The target is ribonuclease P protein component 2 from Methanosarcinales: MKILPPTLREKKRYLTVEIMKDGRINRDRFLRALQDSIKDLFGDVGLSETGLRLLHFDGTRAVVRCTPKMVWAVRAGIATITQIDGVKVSVRVIGIGGTVRSVMEKYVETGSENMSLQLLK

The starting antibody Fv, with its heavy (H:) and light (L:) chains each numbered sequentially, is: VH: QVQLVQSGAEVKKPGASVKVSCKASGYDTESGNFNWVRQAPRQGLEWMGMIFLEVPYTRYAQKFKDRVTMTRDTSTSTVYMELSSLRSEDTAVYYCARPRIGRRSPSDLDYWGQGTLVTVSS VL: DIVMTQTPLSLSVTPGQPASISCRSSESRHPRRLRSYLYWYLHKPGQPPQLLIYLASKRASGVPDRFSGSGSGTDFTLKISRVEAEDVGVYYCMQGLRAPYTFGGGTKVEIK

Backbone model:
């Protein structure tokens, strides 16, 4: 077990993703797919270094946490997901923030759809 | 199938607090959010706020912000709503409600608990 | 806060006749988004509220096809093509576009 002193702990980053799919995906299938994608690209060590944690999943949105230095790796893992257990999916990052409050307020609470997001711009 | 079971009815005096629980069972209940909605006698439905099960995030309606606290126990898929400084106007049936998985918004109230009557009287 | 205004406050309907309930929103910033977050609920005596319609027009699972929702912008309508005794209760529209999520004042439907 590795225990780091508080002064060496990194800040967190929170990524909100949108999931477009033709079928039903549950929380655990999504988490496994993301973990596997990152492992396929960067190995078990790379996945461990992300500090990846799934904080919110509602079937169309998810919020994941990672270390700031590994945001790029998590984004890459998300970008390469095209199916989850045979269900065709499109997964994309719709927002990134430094606090949970920021990403929940901006990208989850509004309950957006692709068309609705376009209208906001 | 998801089921929401709330704690039993309560009688309180003005100035006290009440804590209502809502336990979810069924698939996919370990994540997502819960909403609290109340209905006072002869009144409509009123949203009080929401709490997310896995993320440390709550949102309260401004009306209740100073008196409501929502908490969670993720290991049991249970959320709690505590309302303090009770007044007679807080007499109501309190409901928890949540989206089914795959809905597009935390505001989708697909599943409802049975309701908890809280009576505040002198 | 977004105010949802329902009309009428009550309806007394002969069984088998149609009913129509209107819901109007104060939303002025993003009214086209509201349709995607517009819901209808039925609150029958002794039961929790029941979701009837989401996305302004989509029926929830198990809801009979005599219920239909329509509308866009800030104006929405729930129609019941043939009111039955089991439809008695109070109907609420709700917006989920922006917290605090808000309900209309309710429309009581009863049988003559």
């Amino acid at each position: 077990m590795k225990i780091l002193p508080p002064t060496l702990r990194e800040k967190k980053r929170y990524l909100t993703v949108e999931i477009m799919k033709d079928g039903r995906i549950n929380r655990d299938r999504f988490l496994r797919a993301l973990q596997d994608s990152i492992k396929d690209l960067f190995g078990d060590v790379g996945l461990s270094e992300t500090g990846l944690r799934l904080l919110h999943f509602d079937g169309t949105r998810a919020v994941v946490r990672c270390t700031p230095k590994m945001v790029w790796a998590v984004r890459a893992g998300i970008a390469t997901i095209t199916q989850i257990d045979g269900v065709k999916v499109s997964v994309r990052v719709i927002g990134i923030g430094g606090t949970v409050r920021s990403v929940m307020e901006k990208y989850v609470e509004t309950g957006s759809e692709n068309m609705s997001l376009q209208l906001l711009k | 199938q998801v089921q929401l079971v709330q704690s039993g009815a309560e009688v309180k005096k003005p100035g006290a607090s009440v804590k209502v629980s809502c336990k979810a069972s069924g698939y996919d209940t370990e994540s997502g959010n819960f909403n609290w909605v109340r209905q006072a006698p002869r009144q409509g439905l009123e949203w009080m706020g929401m709490i997310f099960l896995e993320v440390p995030y709550t949102r309260y309606a401004q009306k209740f912000k100073d008196r409501v606290t929502m908490t969670r126990d993720t290991s049991t898929s249970t959320v709690y709503m505590e309302l303090s400084s009770l007044r007679s106007e807080d007499t109501a049936v309190y409901y928890c409600a949540r989206p089914r998985i795959g809905r597009r918004s935390p505001s989708d109230l697909d599943y409802w608990g049975q309701g908890t009557l809280v009576t505040v009287s002198s | 806060d977004i105010v949802m205004t329902q009309t009428p406050l009550s309806l007394s309907v002969t069984p088998g006749q149609p009913a129509s309930i209107s819901c109007r929103s104060s939303e002025s910033r993003h009214p086209r988004r509201l349709r995607s977050y517009l819901y209808w609920y039925l609150h029958k005596p002794g039961q929790p509220p029941q979701l009837l319609i989401y996305l302004a027009s989509k029926r929830a699972s198990g809801v009979p096809d005599r219920f239909s929702g329509s509308g866009s912008g800030t104006d929405f309508t729930l129609k019941i093509s043939r009111v039955e005794a089991e439809d008695v209760g109070v109907y609420y529209c709700m917006q989920g576009l922006r917290a605090p999520y808000t309900f209309g004042g309710g429309t009581k439907v009863e049988i003559k």

All structures and binding outcomes here are computed predictions, not laboratory measurements.

H:F52Y ranks lower than the starting design. The original phenylalanine rests against the target's H56, M104 and V108 (target residues carry no prefix). Tyrosine adds only a hydroxyl, yet the mutant has no reliable bound pose. This largely nonpolar patch probably lacks the room or the hydrogen-bond partner that a buried hydroxyl needs.

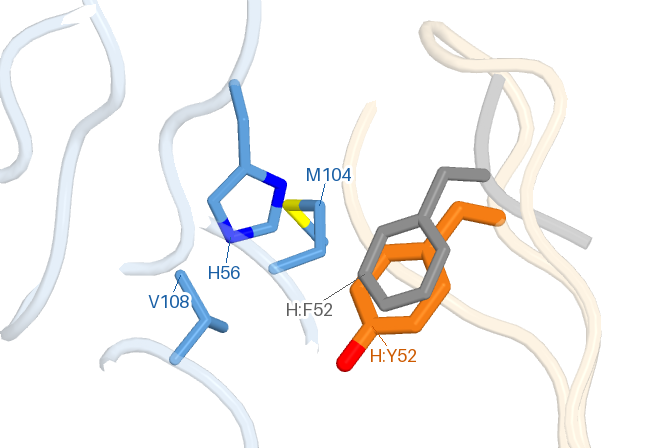
H:F52Y, with the old side chain in gray, the new one in orange, and target residues H56, M104 and V108 in blue. Each close-up shows one of several predicted models, with close polar atoms joined by dashes; the description keeps to bonds found in a majority of the models.

H:Y57R+H:R59M brings a large predicted loss. H:Y57 lies across R101, M104 and E105 and hydrogen-bonds to E109, which also forms a salt bridge with H:R59. The mutant cannot be placed with confidence. Disrupting the network around E109 is a plausible cause, though the two mutations' effects cannot be separated.

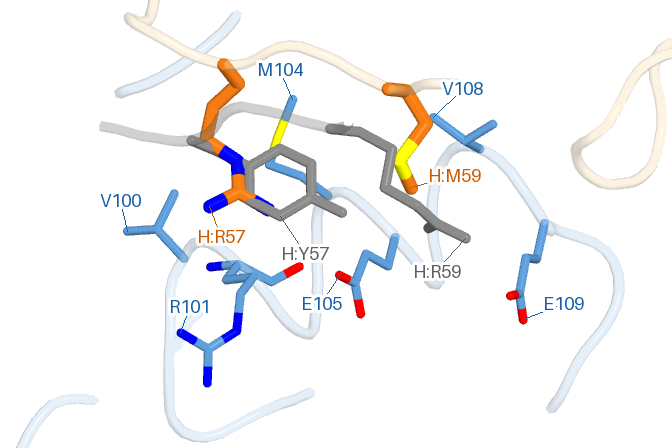
H:Y57R+H:R59M beside target residues R101, M104, E105 and E109.

H:Y57F+H:P106V is predicted to bind more weakly, and its pose is uncertain. Phenylalanine lacks the hydroxyl that bonds to E109, while valine replaces a rigid proline lying against V108 and E109. Either change could be responsible.

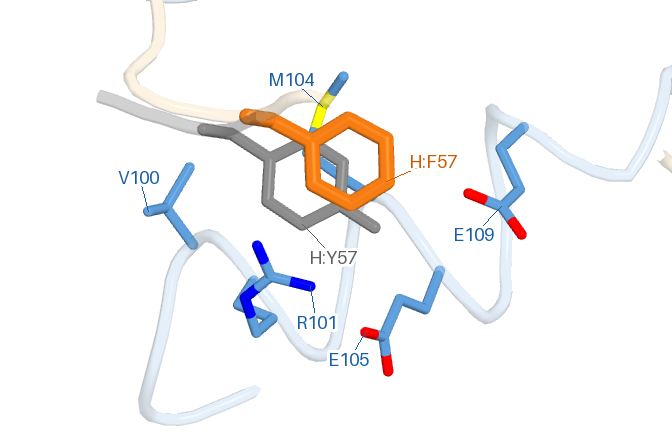
H:Y57F beside target residues R101, M104 and E109.

With L:S36R, predicted affinity is lower. The serine has no consistent contact with the target and the mutant has no dependable pose, so the contacts do not explain this result.

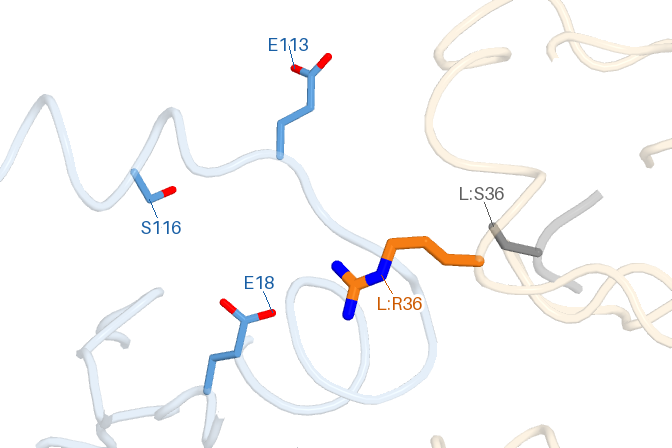
L:S36R with target residues E18, E113 and S116.

H:V55A gives a predicted gain and becomes the best design so far. Valine touches L55, V100 and M104, and its backbone hydrogen-bonds to that of the target's L55. Alanine keeps all of this except V100, which neighboring H:P56 picks up. The smaller side chain may let the loop settle more comfortably, even though H:D28 loses its salt bridge to R24 and H:I101 its contact with F57.

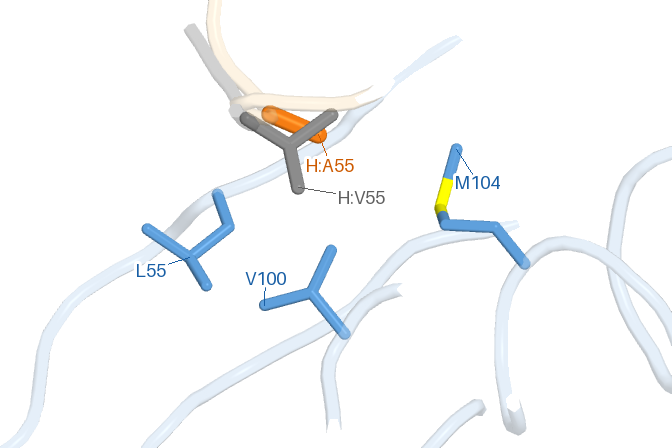
H:V55A among target residues L55, V100 and M104.

H:E54D, made on this new background, ranks far lower. The glutamate lies against R27 and forms a salt bridge with it. Aspartate has the same charge but is one carbon shorter, and the mutant finds no convincing pose, suggesting that reach matters here.

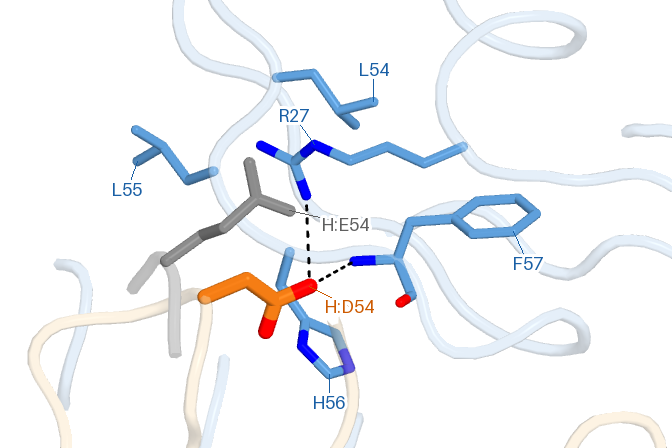
H:E54D near target residues R27, L55 and H56.

H:R100Y+L:Y101F is a predicted loss. Tyrosine replaces an arginine that sits near the like-charged R24, and both touches and hydrogen-bonds to that residue. H:Y27 also gains a bond to N26, and H:D28 regains its salt bridge. Meanwhile, L:F101 cannot keep the tyrosine's bond to the E109 backbone. These mostly favorable-looking changes do not account for the outcome.

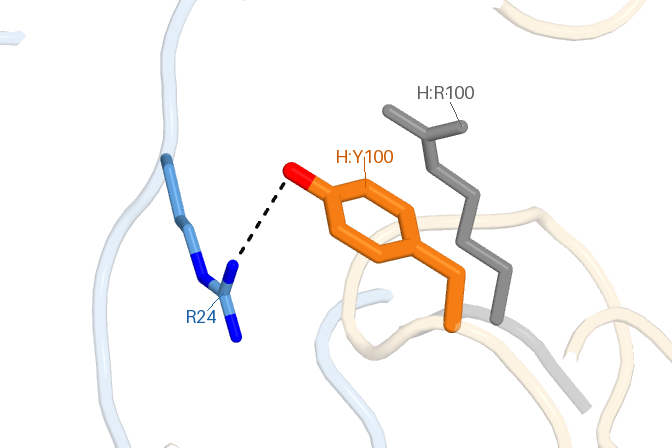
H:R100Y next to target residue R24.

L:R98K+L:Y101N ranks higher, and both mutations are carried forward. L:R98 only grazes T110, L:Y101 bonds to the E109 backbone, and neither replacement holds a steady target contact. Elsewhere, H:I101 shifts from D58 to F57. The source of the gain is unclear, but the tyrosine's hydrogen bond appears dispensable.

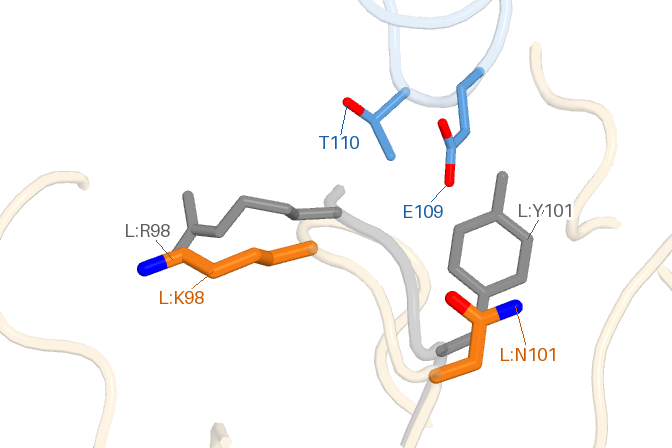
L:R98K+L:Y101N with target residues E109 and T110.

H:G32K is predicted to bind much more weakly than the best design so far. The glycine just brushes H56 and F57, and the lysine mutant has no trustworthy pose. There may be no space for a long side chain, or the loop may need glycine's backbone flexibility.

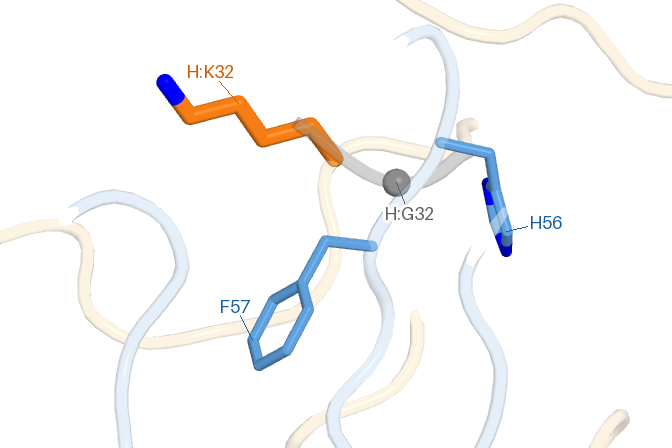
H:G32K laid onto the earlier design's pose, beside target residues H56 and F57.

Predicted affinity is also far lower with H:F52Q. A flexible, polar amide replaces the ring that contacts H56, M104 and V108, leaving the binding mode unresolved. Together with the tyrosine result, this suggests that the patch prefers a wholly nonpolar side chain.

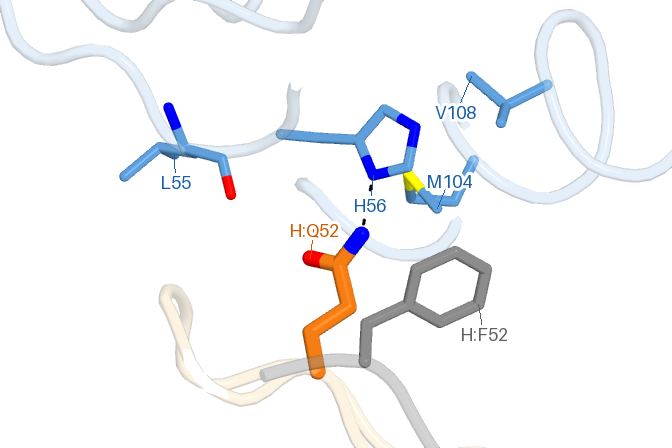
H:F52Q among target residues H56, M104 and V108.

H:S31L produces a large predicted loss. Serine hydrogen-bonds to the backbone of F57, whereas the leucine mutant cannot be positioned reliably. Leucine may suffer because it removes a polar anchor and cannot supply another.

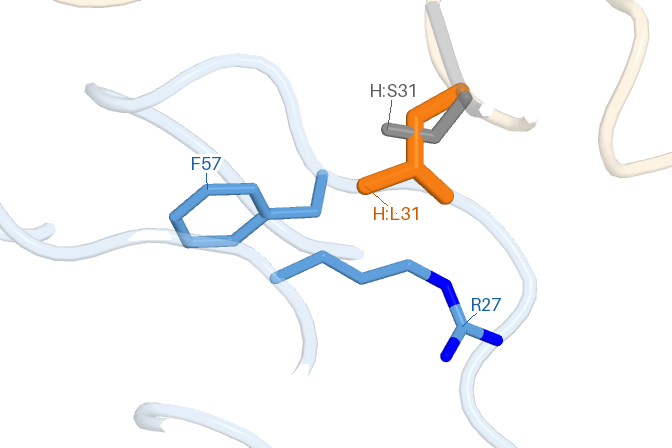
H:S31L laid onto the earlier design's pose, near target residues R27 and F57.

L:L97V leaves the ranking essentially unchanged and is not kept. Leucine and valine each only skim T110, so shortening the side chain probably has little to disturb.

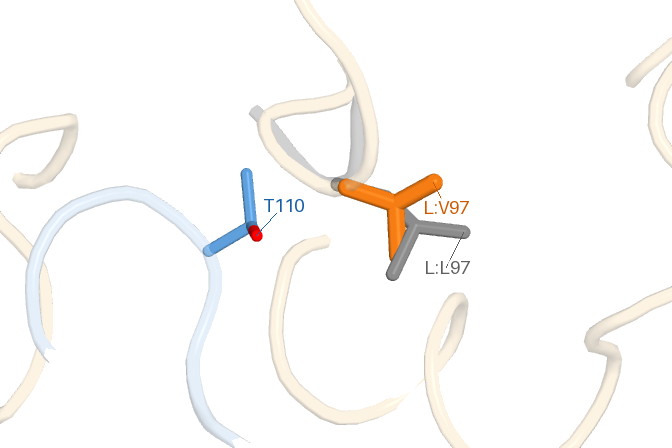
L:L97V next to target residue T110.

H:E54S ranks far lower, with no well-defined pose. Serine has neither the charge nor the length to form glutamate's salt bridge with R27. Since aspartate also fares badly, the position seems to require both.

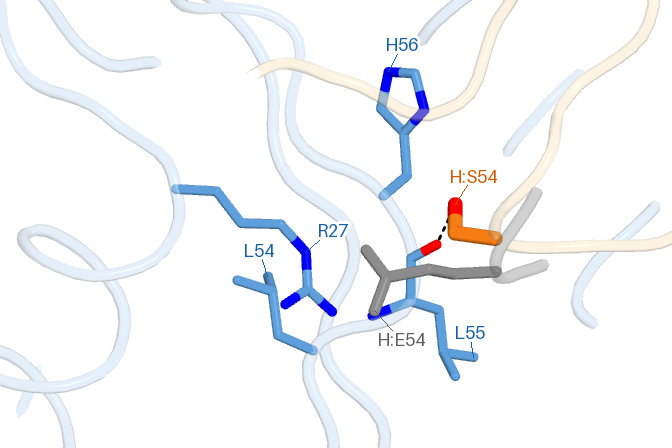
H:E54S near target residues R27, L55 and H56.

For H:Y57E, predicted affinity is much lower. The tyrosine covers R101, M104 and E105 while bonding to E109, and the mutant's placement is uncertain. Glutamate removes the aromatic surface and would put a negative charge near E105 and E109, which probably repel it.

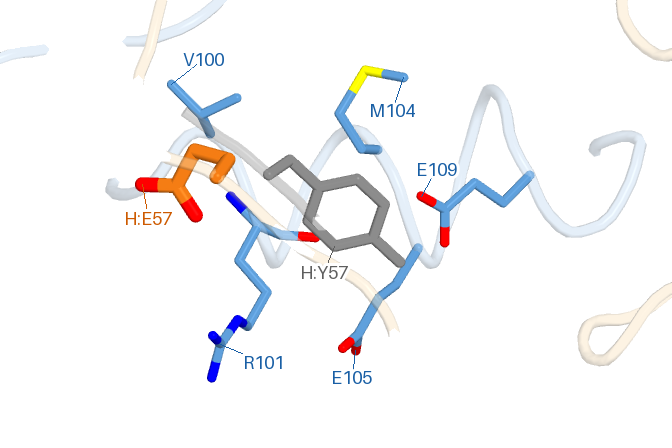
H:Y57E beside target residues R101, M104, E105 and E109.

H:S31Y+H:P56Y is predicted to bind much more tightly and becomes the best design so far. H:Y31 trades serine's bond to the F57 backbone for one to the R27 backbone, and lies against both R27 and F57. H:Y56 gives up proline's contact with V100 and finds no stable partner. Elsewhere, H:Y57 shifts its packing from E105 to E109, and H:I101 returns from F57 to D58. Unlike leucine, tyrosine at H:31 offers both packing surface and a hydrogen bond. That is an appealing explanation, but neither mutation is tested alone, and removing the proline could also reshape its loop.

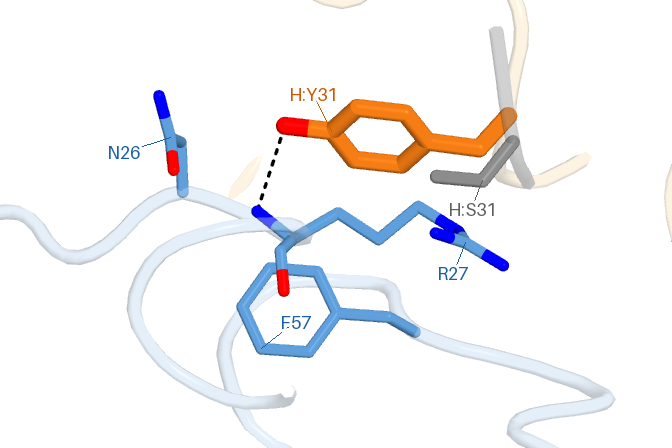
H:S31Y among target residues N26, R27 and F57.

L:Y37N yields a predicted gain and is kept. Tyrosine rests on T110 and G111 and bonds to the T110 backbone, while the smaller asparagine bonds to the G111 backbone instead. H:R104 gains a bond to the S112 backbone and contact with Q118, and L:L55 now meets M115. The shorter side chain may let this end of the target sit closer, outweighing the packing lost between H:Y57 and E109 and between H:R59 and E105.

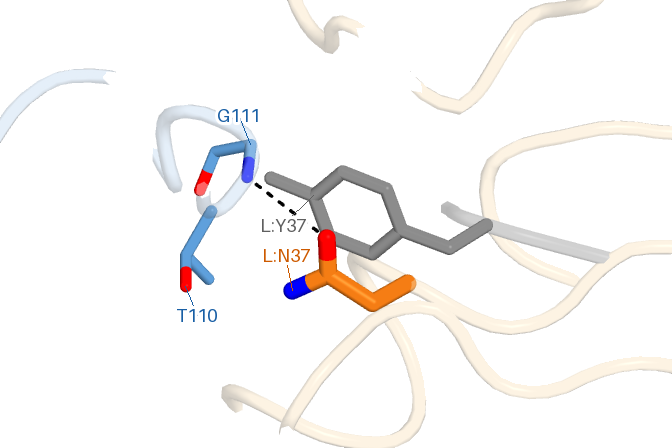
L:Y37N beside target residues T110 and G111.

The best design overall ranks far higher than the start and carries H:S31Y+H:V55A+H:P56Y+L:Y37N+L:R98K+L:Y101N: VH: QVQLVQSGAEVKKPGASVKVSCKASGYDTEYGNFNWVRQAPRQGLEWMGMIFLEAYYTRYAQKFKDRVTMTRDTSTSTVYMELSSLRSEDTAVYYCARPRIGRRSPSDLDYWGQGTLVTVSS VL: DIVMTQTPLSLSVTPGQPASISCRSSESRHPRRLRSNLYWYLHKPGQPPQLLIYLASKRASGVPDRFSGSGSGTDFTLKISRVEAEDVGVYYCMQGLKAPNTFGGGTKVEIK

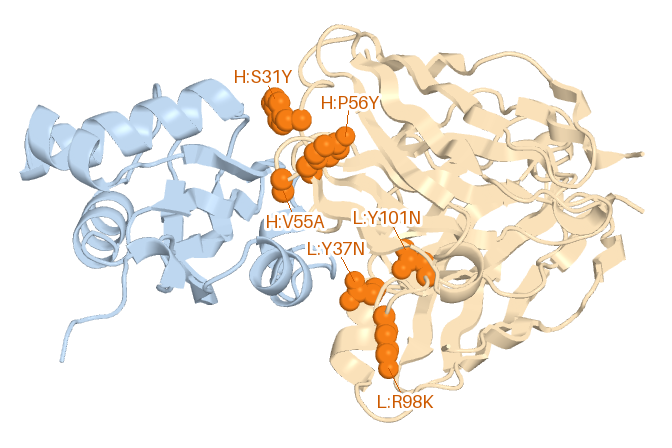
The final complex, with the target in pale blue, the binder in pale orange, and side chains that differ from the start as orange spheres.

Against this target, the predictions favor an interface carried mainly by the heavy chain. They call for a nonpolar ring at H:52 against H56, M104 and V108, and a full-length glutamate at H:54 for R27. Around E109 they favor tyrosine at H:57, alongside H:R59, which forms salt bridges with E105 and E109. Alanine suits H:55, whose backbone pairs with the target's L55, and tyrosine suits H:31, at least in company with H:Y56.

The favored design also anchors H:G102, H:R103 and H:R104 through backbone hydrogen bonds to D58, T60 and R61. Its light chain holds the target's C-terminal stretch, with a compact polar residue at L:37, L:R33 paired with E113, and L:L55 against M115 and Q118.

The predictions argue against polar groups at H:52, shorter side chains at H:54, charge at H:57, leucine at H:31, lysine at H:32 and arginine at L:36.